# Side-chain swaps in a minibinder against a DUF5348 protein

The target was a DUF5348 domain-containing protein from Bacillota.

Target sequence: MSRIIYQGQLDGEFEGFDDEQIFKMSNGTYWIQAHYKYWYHYAYRPEAIITEEHGRYYLSVANEKIEVRKLNTAIETKINGEFKGWEGETSYVLMNGQKWKQAEYKYEYKYEYSPDVVIYEGFSGTYMHVAGTKVKVKRIK

Starting binder sequence: NQIQQYIKQLQRLIQQMQKILMKMAGTSSYKEKKKLKRKYHKVLREYHRTMRKLQEAQEQQQKKQQQ

The predicted pose of the binder on its target:
């Protein structure tokens, strides 16, 4: 028997499942995939349901379902200015005054002006999720 | 400006998708086609996100021009 924890819209773009995807519900809660599952899908603000079954949580969108865990997010803010991706040692100043530096080897170009940022404790460290990218980071101011 | 940056990004993403589709058409390997299809989906996700951001930027610019 499952219990509904949340039923409503997923906030922003939903891009299906992949590895360690995070999802924000319109009530402000964040959830992360508990395990890898690949499924391509795109929808903007789709209906989403979070259910609980025997202490485990599941996200359902568009007739696909995956186990998730609730994230206790530490920081929710925006890039102060332009986001242009990651070049190995890239750092960004955030609208909350903090500065964070890339802490893993990754090269990826993307452009977005003042995108939303989520900084959270993932499964293997501190991560920044921004503009569809996820990179391990470390605070430097 | 932001709109020009989004348009350039869309043009690049369209070119990337076209290249991937050409590679898929030219390979007979099931394993390679599956890998290319997944790569195509990643570019397509970026395309949709960028289109949304462009639309938002254009709407905001249009609103300011009506003042």
């Amino acid at each position: 028997m499952s219990r509904i924890i949340y039923q409503g819209q997923l906030d922003g773009e939903f891009e299906g499942f992949d590895d360690e995807q995070i999802f924000k519900m319109s009530n402000g809660t964040y959830w992360i995939q508990a395990h890898y599952k690949y499924w391509y899908h795109y929808a903007y603000r789709p209906e989403a349901i979070i259910t609980e079954e025997h202490g485990r949580y599941y996200l359902s969108v568009a007739n696909e379902k995956i186990e998730v865990r609730k994230l206790n997010t530490a920081i929710e803010t925006k890039i102060n200015g332009e986001f242009k991706g990651w070049e190995g040692e890239t750092s960004y100043v955030l609208m909350n005054g903090q500065k964070w530096k890339q802490a893993e080897y990754k090269y990826e170009y993307k452009y977005e002006y003042s995108p939303d940022v989520v900084i959270y404790e993932g499964f293997s460290g501190t991560y920044m999720h921004v503009a569809g990218t996820k990179v391990k980071v470390k605070r430097i101011k | 400006n932001q709109i020009q940056q989004y348009i350039k990004q869309l043009q690049r993403l369209i070119q990337q998708m076209q290249k991937i589709l050409m590679k898929m058409a030219g390979t007979s390997s099931y394993k390679e086609k599956k890998k290319l299809k997944r790569k195509y989906h990643k570019v397509l996700r970026e395309y949709h996100r960028t289109m949304r951001k462009l639309q938002e930027a254009q709407e905001q610019q249009q609103k300011k021009q009506q003042q």

All structures, and the effects of every swap, were inferred from computation rather than measured.

## 1. Position 53

The binder was modified by swapping lysine 53 to histidine in its second helix, and its predicted affinity held steady. Neither sequence could be placed reliably on the target, so there were no contacts to compare. The starting design remained the reference.

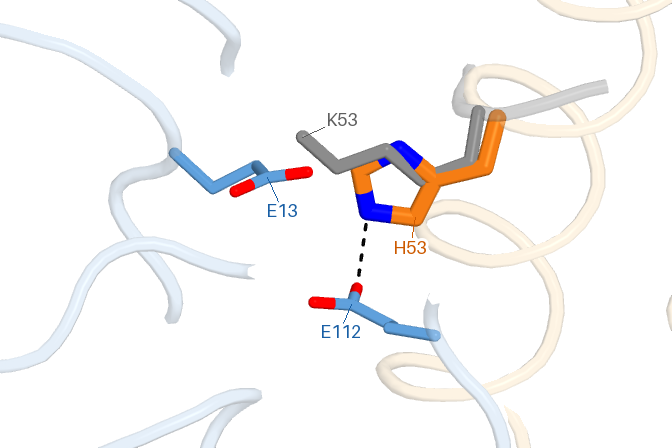
Lysine 53 to histidine with target Glu13 and Glu112, showing the old side chain in gray, the new one in orange and target residues in blue. In every panel, a dashed line is a polar contact in that particular model; only those that persist from model to model count as bonds in the text.

## 2. Positions 46 and 49

The variant combining glutamate 46 to glutamine and arginine 49 to tryptophan was predicted to bind about as tightly as the reference. Removing these two charges from the second helix left the binding mode unresolved, and neither swap was kept.

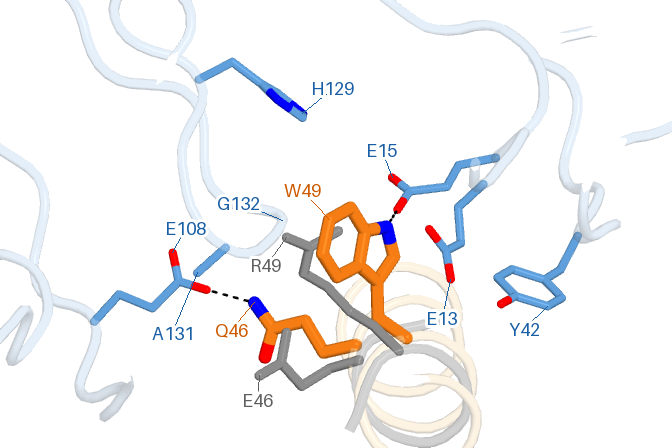
Glutamate 46 to glutamine and arginine 49 to tryptophan, with target residues including Glu13, Glu15 and Tyr42.

## 3. Positions 12 and 49

With arginine 12 to phenylalanine in the first helix and arginine 49 to lysine in the second, predicted affinity was maintained. The binder still lacked a defined position, so the tie said little about either site. The reference was unchanged.

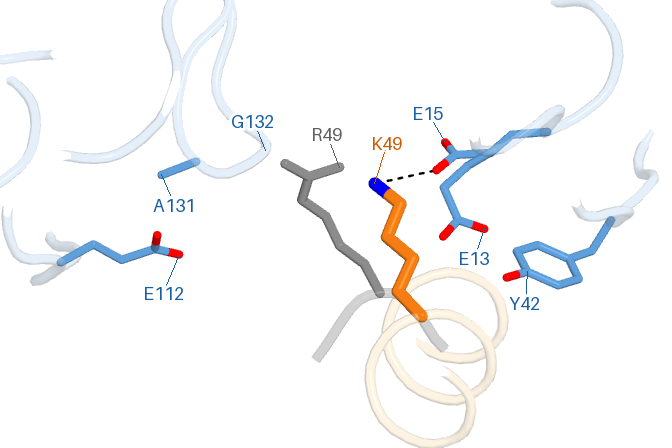
Arginine 49 to lysine, with target residues including Glu13, Glu15 and Glu112.

## 4. Positions 42 and 48

Bearing lysine 42 to glutamate and histidine 48 to lysine, the binder was predicted to bind more strongly. A credible complex emerged, with Lys48 on the second helix hydrogen-bonding to target Tyr40 and resting against target Tyr42. Lysine's long chain and terminal amine suit such paired contacts. Binder Glu42, however, lay near the similarly charged target Asp18, normally an unfavorable arrangement. Neither swap could be credited alone, and both entered the new reference.

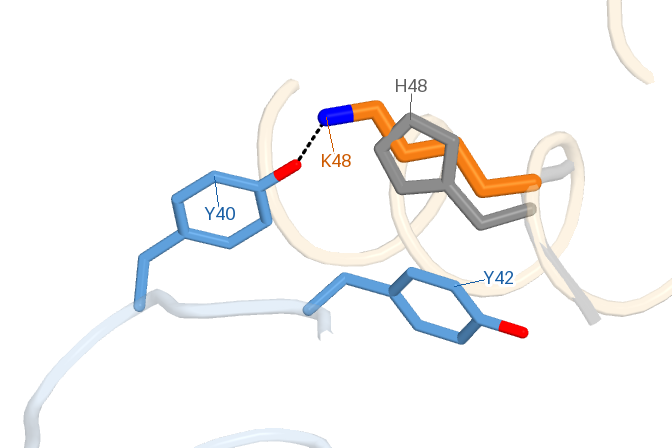
Histidine 48 to lysine, with target Tyr40 and Tyr42.

## 5. Position 2

Following glutamine 2 to proline, the target was expected to be bound better than by the reference. Both side chains, in the binder's N-terminal loop, lay against target Tyr113, while binder Arg49 gained contact with target Tyr42. Proline may have helped by stiffening the loop and offering a nonpolar ring to the tyrosine. This variant became the reference.

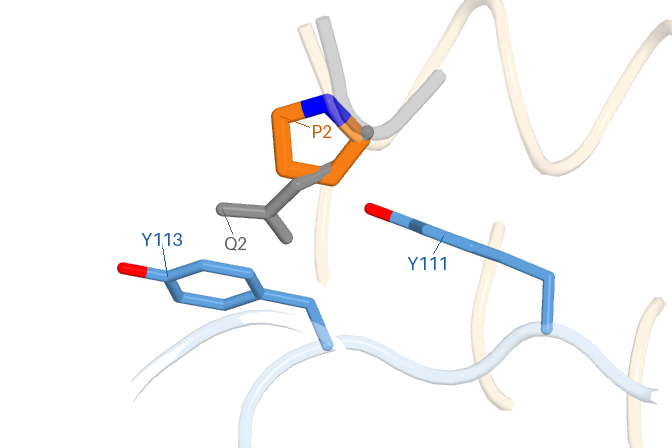
Glutamine 2 to proline, with target Tyr111 and Tyr113.

## 6. Positions 5 and 6

The first helix was altered through glutamine 5 to glycine and tyrosine 6 to alanine, and predicted affinity fell sharply. Binder Gln5 and Tyr6 had both touched target Tyr111, with Tyr6 also contacting target Glu112 and hydrogen-bonding to the backbone of target Tyr113. The variant had no dependable placement and was discarded. Lost contact surface, or glycine's tendency to loosen helices, could have been responsible.

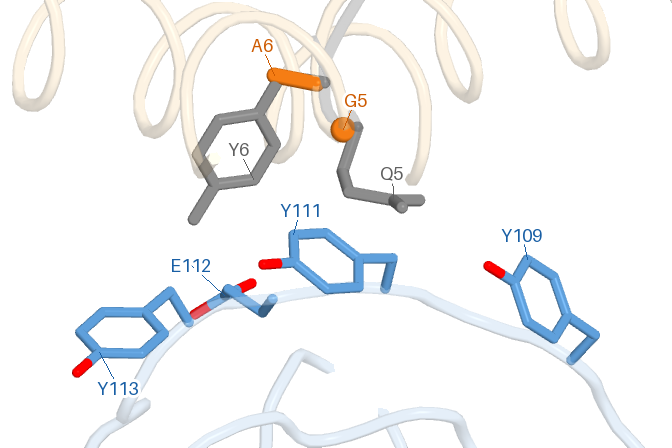
Glutamine 5 to glycine and tyrosine 6 to alanine, overlaid on the earlier pose with target Tyr109, Tyr111, Glu112 and Tyr113.

## 7. Position 12

Taken alone, arginine 12 to methionine was predicted to make binding far weaker. Binder Arg12 had rested on target Tyr109, and with methionine the complex became uncertain. Arginine's flat, charged tip pairs well with aromatic rings, which may explain why a neutral chain was a poor substitute. The earlier tie involving phenylalanine had come before any defined complex existed. Arg12 was retained.

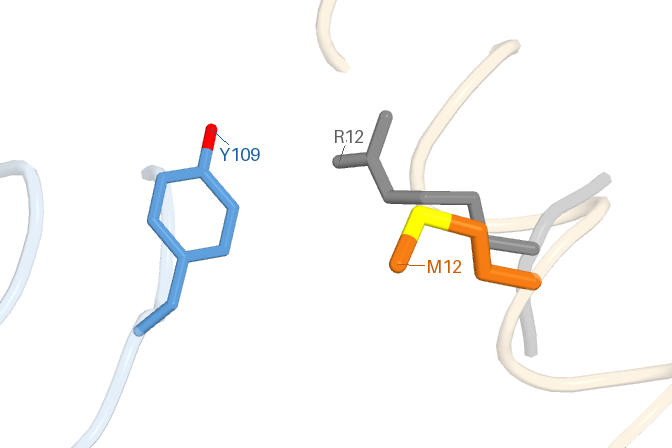
Arginine 12 to methionine, with target Tyr109.

## 8. Positions 38 and 41

With arginine 38 to tyrosine and histidine 41 to methionine in the second helix, predicted affinity worsened. Binder Arg38 had formed a salt bridge with target Asp18, a hydrogen bond to target Tyr36 and a contact with target Tyr38. Its replacement leaned on target Tyr40 instead, a ring that binder His41 had packed against but Met41 only grazed.

Binder Leu44 also left target Tyr40, and binder Arg45 exchanged its contacts with target Glu15 for a hydrogen bond to that ring. New links from binder Gln5 and Glu46 to target Tyr109 and Lys110, respectively, apparently did not compensate. The reference stood.

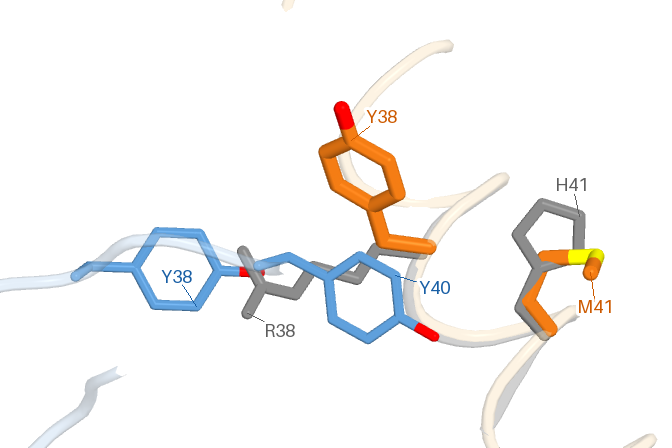
Arginine 38 to tyrosine and histidine 41 to methionine, with target Tyr38 and Tyr40 and the old binder overlaid on the new pose.

## 9. Positions 45 and 48

Carrying arginine 45 to alanine and lysine 48 to valine, the binder was expected to bind less strongly. Binder Arg45 had lain against target Glu15 and Tyr40 and hydrogen-bonded to the Glu15 backbone, while binder Lys48 had engaged target Tyr40 and Tyr42. Short nonpolar side chains probably lacked both the reach and the hydrogen-bond donors for these roles. No clear binding mode remained, and the pair was dropped.

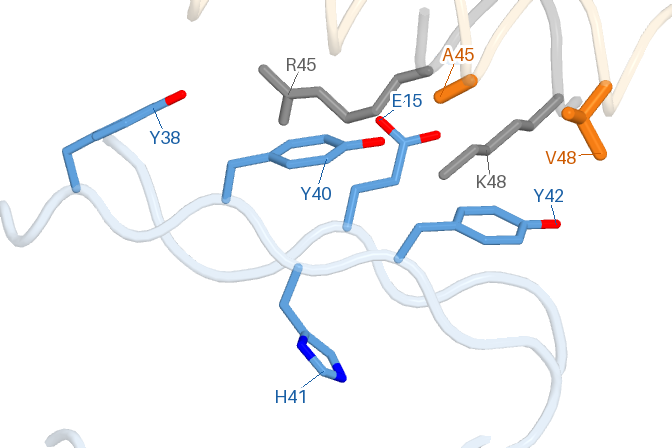
Arginine 45 to alanine and lysine 48 to valine, with target residues including Glu15, Tyr40 and Tyr42.

## 10. Positions 45 and 46

After arginine 45 to methionine and glutamate 46 to alanine, modelled binding was much worse than for the reference, and the binder's placement was unreliable. Methionine offered length but could not reproduce arginine's hydrogen bond to the target Glu15 backbone. Alanine removed the glutamate that had touched target Lys110. Both variants lacking Arg45 had fared poorly, although each carried a second swap. The reference was kept.

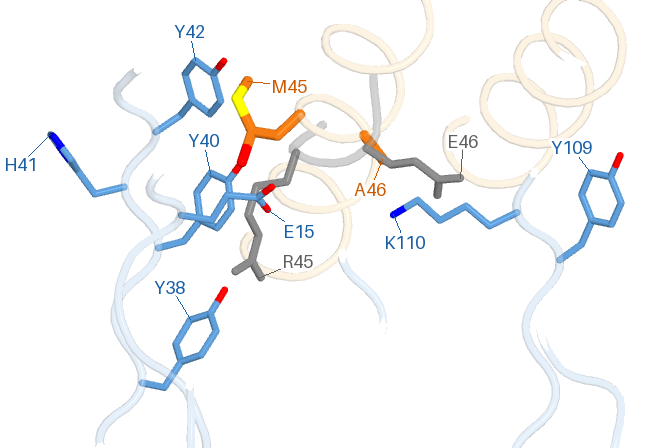
Arginine 45 to methionine and glutamate 46 to alanine, with target residues including Glu15, Tyr40 and Lys110.

## 11. Positions 41 and 52

The second helix was modified through histidine 41 to asparagine and arginine 52 to tyrosine, and predicted affinity fell. Binder His41 had contacted target Tyr40, while binder Arg52 had paired with target Glu13 and rested on target Tyr44. The variant could not be positioned with confidence and was set aside. Losing either the histidine ring or the salt bridge might have accounted for this.

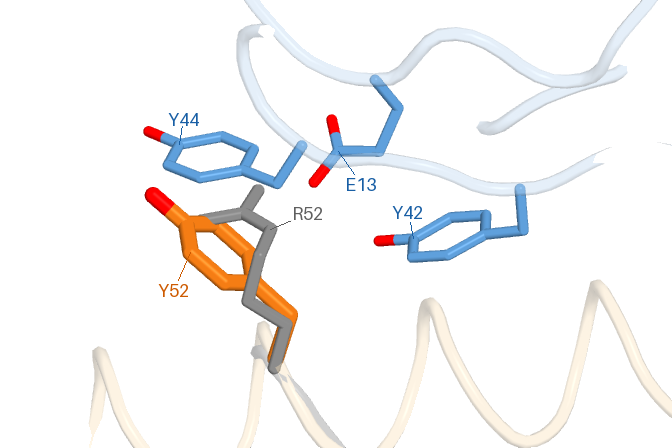
Arginine 52 to tyrosine, overlaid on the earlier pose with target Glu13, Tyr42 and Tyr44.

## 12. Positions 5 and 9

The variant with glutamine 5 to methionine and glutamine 9 to tyrosine was predicted to bind more tightly than the reference. Binder Met5 preserved the contact with target Tyr111. Binder Tyr9 gave up glutamine's hydrogen bond to that residue's backbone but spread across target Tyr109, Lys110 and Tyr111, suggesting that this aromatic loop rewarded broader packing.

On the second helix, Arg45 gained a salt bridge to target Glu15 in place of its backbone hydrogen bond, and Glu46 gained one to target Lys110. Binder Leu44 and Lys48 lost their packing and hydrogen bond, respectively, with target Tyr40. Both swaps passed into the new reference.

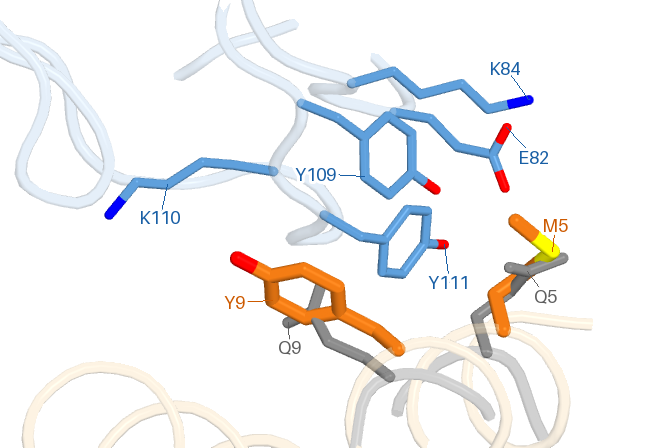
Glutamine 5 to methionine and glutamine 9 to tyrosine, with target residues including Tyr109, Lys110 and Tyr111.

## 13. Positions 9 and 53

With tyrosine 9 to tryptophan and lysine 53 to tyrosine, predicted affinity worsened greatly, and no trustworthy complex remained. Tryptophan may have been too bulky for the site on target residues 109 to 111. The other swap removed the charge behind binder Lys53's salt bridge to target Glu112. The two effects could not be separated, and neither swap was retained.

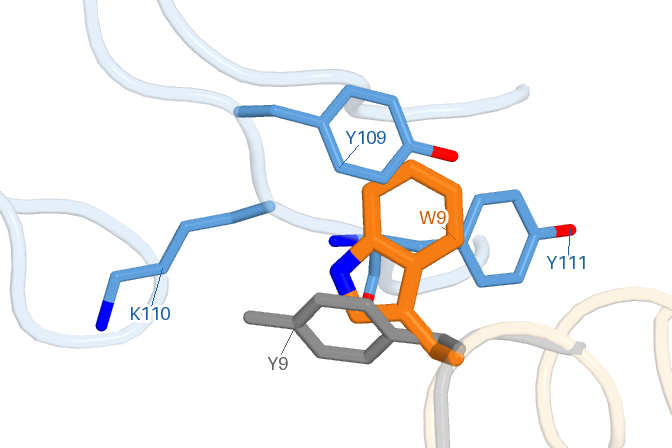
Tyrosine 9 to tryptophan, overlaid on the earlier pose with target Tyr109, Lys110 and Tyr111.

## 14. Position 38

Bearing arginine 38 to glycine, the binder was predicted to bind with roughly unchanged strength. Glycine made no consistent contact, whereas arginine had engaged target Asp18, Tyr36 and Tyr38. Those interactions therefore seemed dispensable, hinting that the decline in variant 8 arose from the introduced tyrosine or the loss of binder His41. The reference kept Arg38.

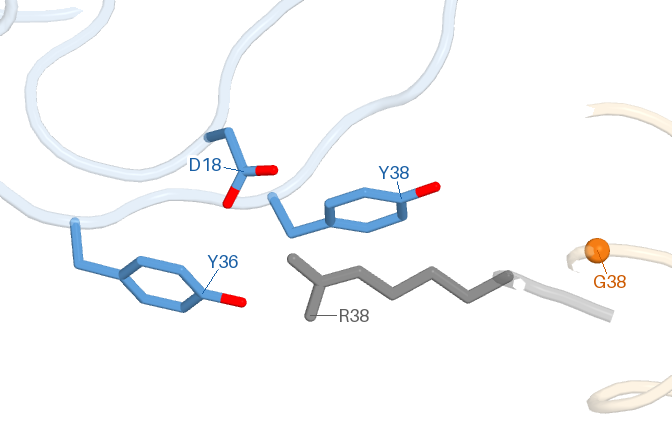
Arginine 38 to glycine, with target Asp18, Tyr36 and Tyr38.

## 15. Position 9

Following tyrosine 9 to phenylalanine, the target was expected to be bound less well. The new ring still touched target Tyr109, Lys110 and Tyr111, and binder Arg49 even gained a salt bridge to target Glu15. The contacts thus did not explain the decline, although the result suggested a role for the hydroxyl group. Tyr9 stayed.

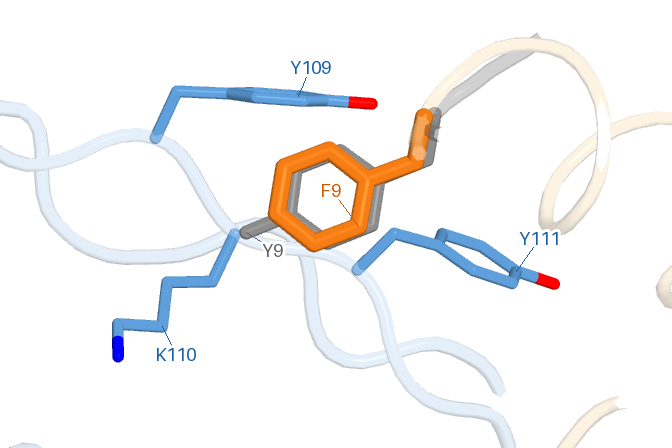
Tyrosine 9 to phenylalanine, with target Tyr109, Lys110 and Tyr111.

## 16. Position 53

The binder was changed through lysine 53 to glutamate, and its predicted affinity dropped steeply. Lysine had packed against target Glu112 and formed a salt bridge with it, so reversing the charge probably turned attraction into repulsion. The variant had no well-defined placement and was discarded. Histidine had made no difference here, but only in a binder that already lacked a defined complex.

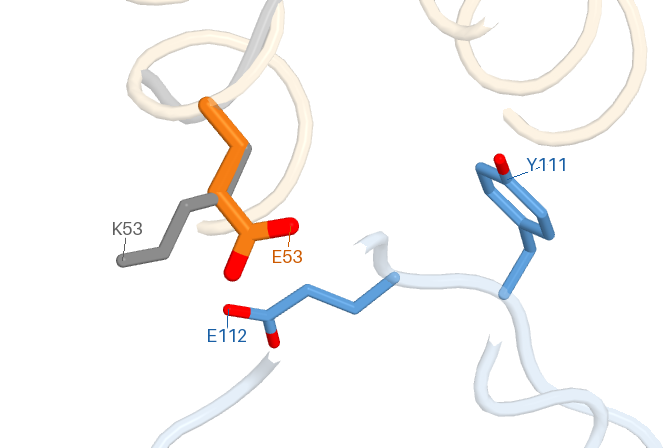
Lysine 53 to glutamate, overlaid on the earlier pose with target Tyr111 and Glu112.

## 17. Position 46

On its own, glutamate 46 to serine was predicted to make binding far tighter. Glutamate's packing and salt bridge with target Lys110 gave way to a hydrogen bond. Binder Lys48 gained contact with target Tyr42, while binder Arg45 lost its salt bridge to target Glu15. These changes did not readily explain so large a gain, though a small, neutral side chain may have fitted more easily against a largely acidic surface. This variant became the reference.

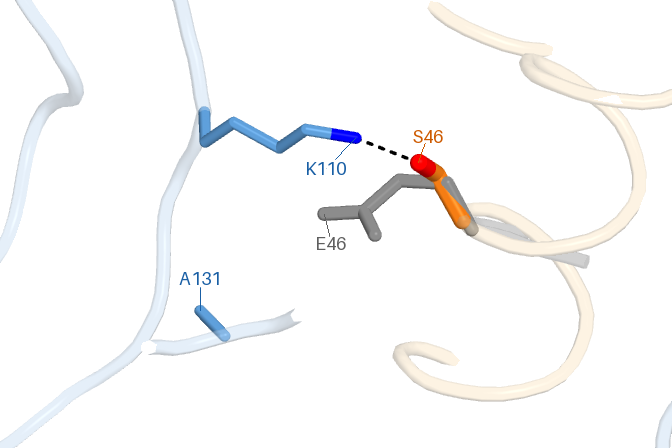
Glutamate 46 to serine, with target Lys110 and Ala131.

## 18. Position 9

With tyrosine 9 to glutamate, predicted affinity worsened. Glutamate still touched target Tyr109 and Tyr111 but no longer contacted target Lys110, despite their opposite charges. Binder Arg12 gained a hydrogen bond to the target Tyr109 backbone, while binder Lys53 lost its salt bridge to target Glu112. That loss and the narrower packing plausibly contributed, and the swap was not kept.

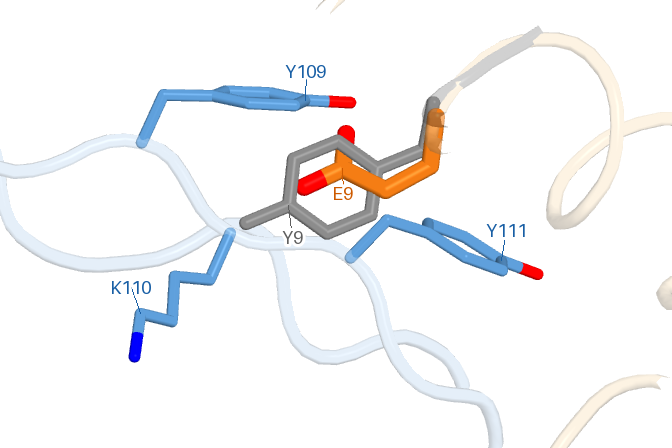
Tyrosine 9 to glutamate, with target Tyr109, Lys110 and Tyr111.

## The final design and the target's preferences

Variant 17 was the best overall, with a confidently modelled interface and far stronger predicted binding than the starting design. It carried forward Pro2, Met5, Tyr9, Glu42, Ser46 and Lys48.

Final binder sequence: NPIQMYIKYLQRLIQQMQKILMKMAGTSSYKEKKKLKRKYHEVLRSYKRTMRKLQEAQEQQQKKQQQ

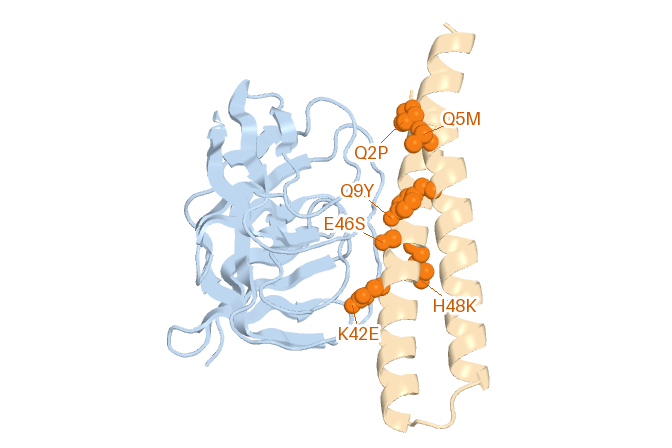
The whole final complex, with the target in pale blue, the binder in pale orange and side chains differing from the start as orange spheres.

The predictions favored broad packing on the target loop from Tyr109 to Tyr113, supplied by binder Pro2, Met5, Tyr6, Tyr9 and Arg12. Proline at position 2, tyrosine at 9 and arginine at 12 were each supported by single swaps, whereas positions 5 and 6 were only tested in pairs.

Along the second helix, they favored long, positive side chains facing the target's glutamates and tyrosines. Binder Arg45 engaged target Glu15 and Tyr40, and binder Lys48 engaged target Tyr40 and Tyr42, with binder His41 and Leu44 also resting on that Tyr40. Binder Arg49 bridged target Glu13, Glu15 and Glu112, while binder Arg52 and Lys53 paired with target Glu13 and Glu112, respectively. Among these, only Lys53 was tested alone in a defined complex. Position 46 preferred a small, polar serine to glutamate, and Arg38 appeared optional.

The predictions argued against a negative charge at binder position 53, methionine at 12, and phenylalanine or glutamate at 9. Less specifically, they disfavored paired swaps that stripped the side chains at 5 and 6 or replaced His41 or Arg45.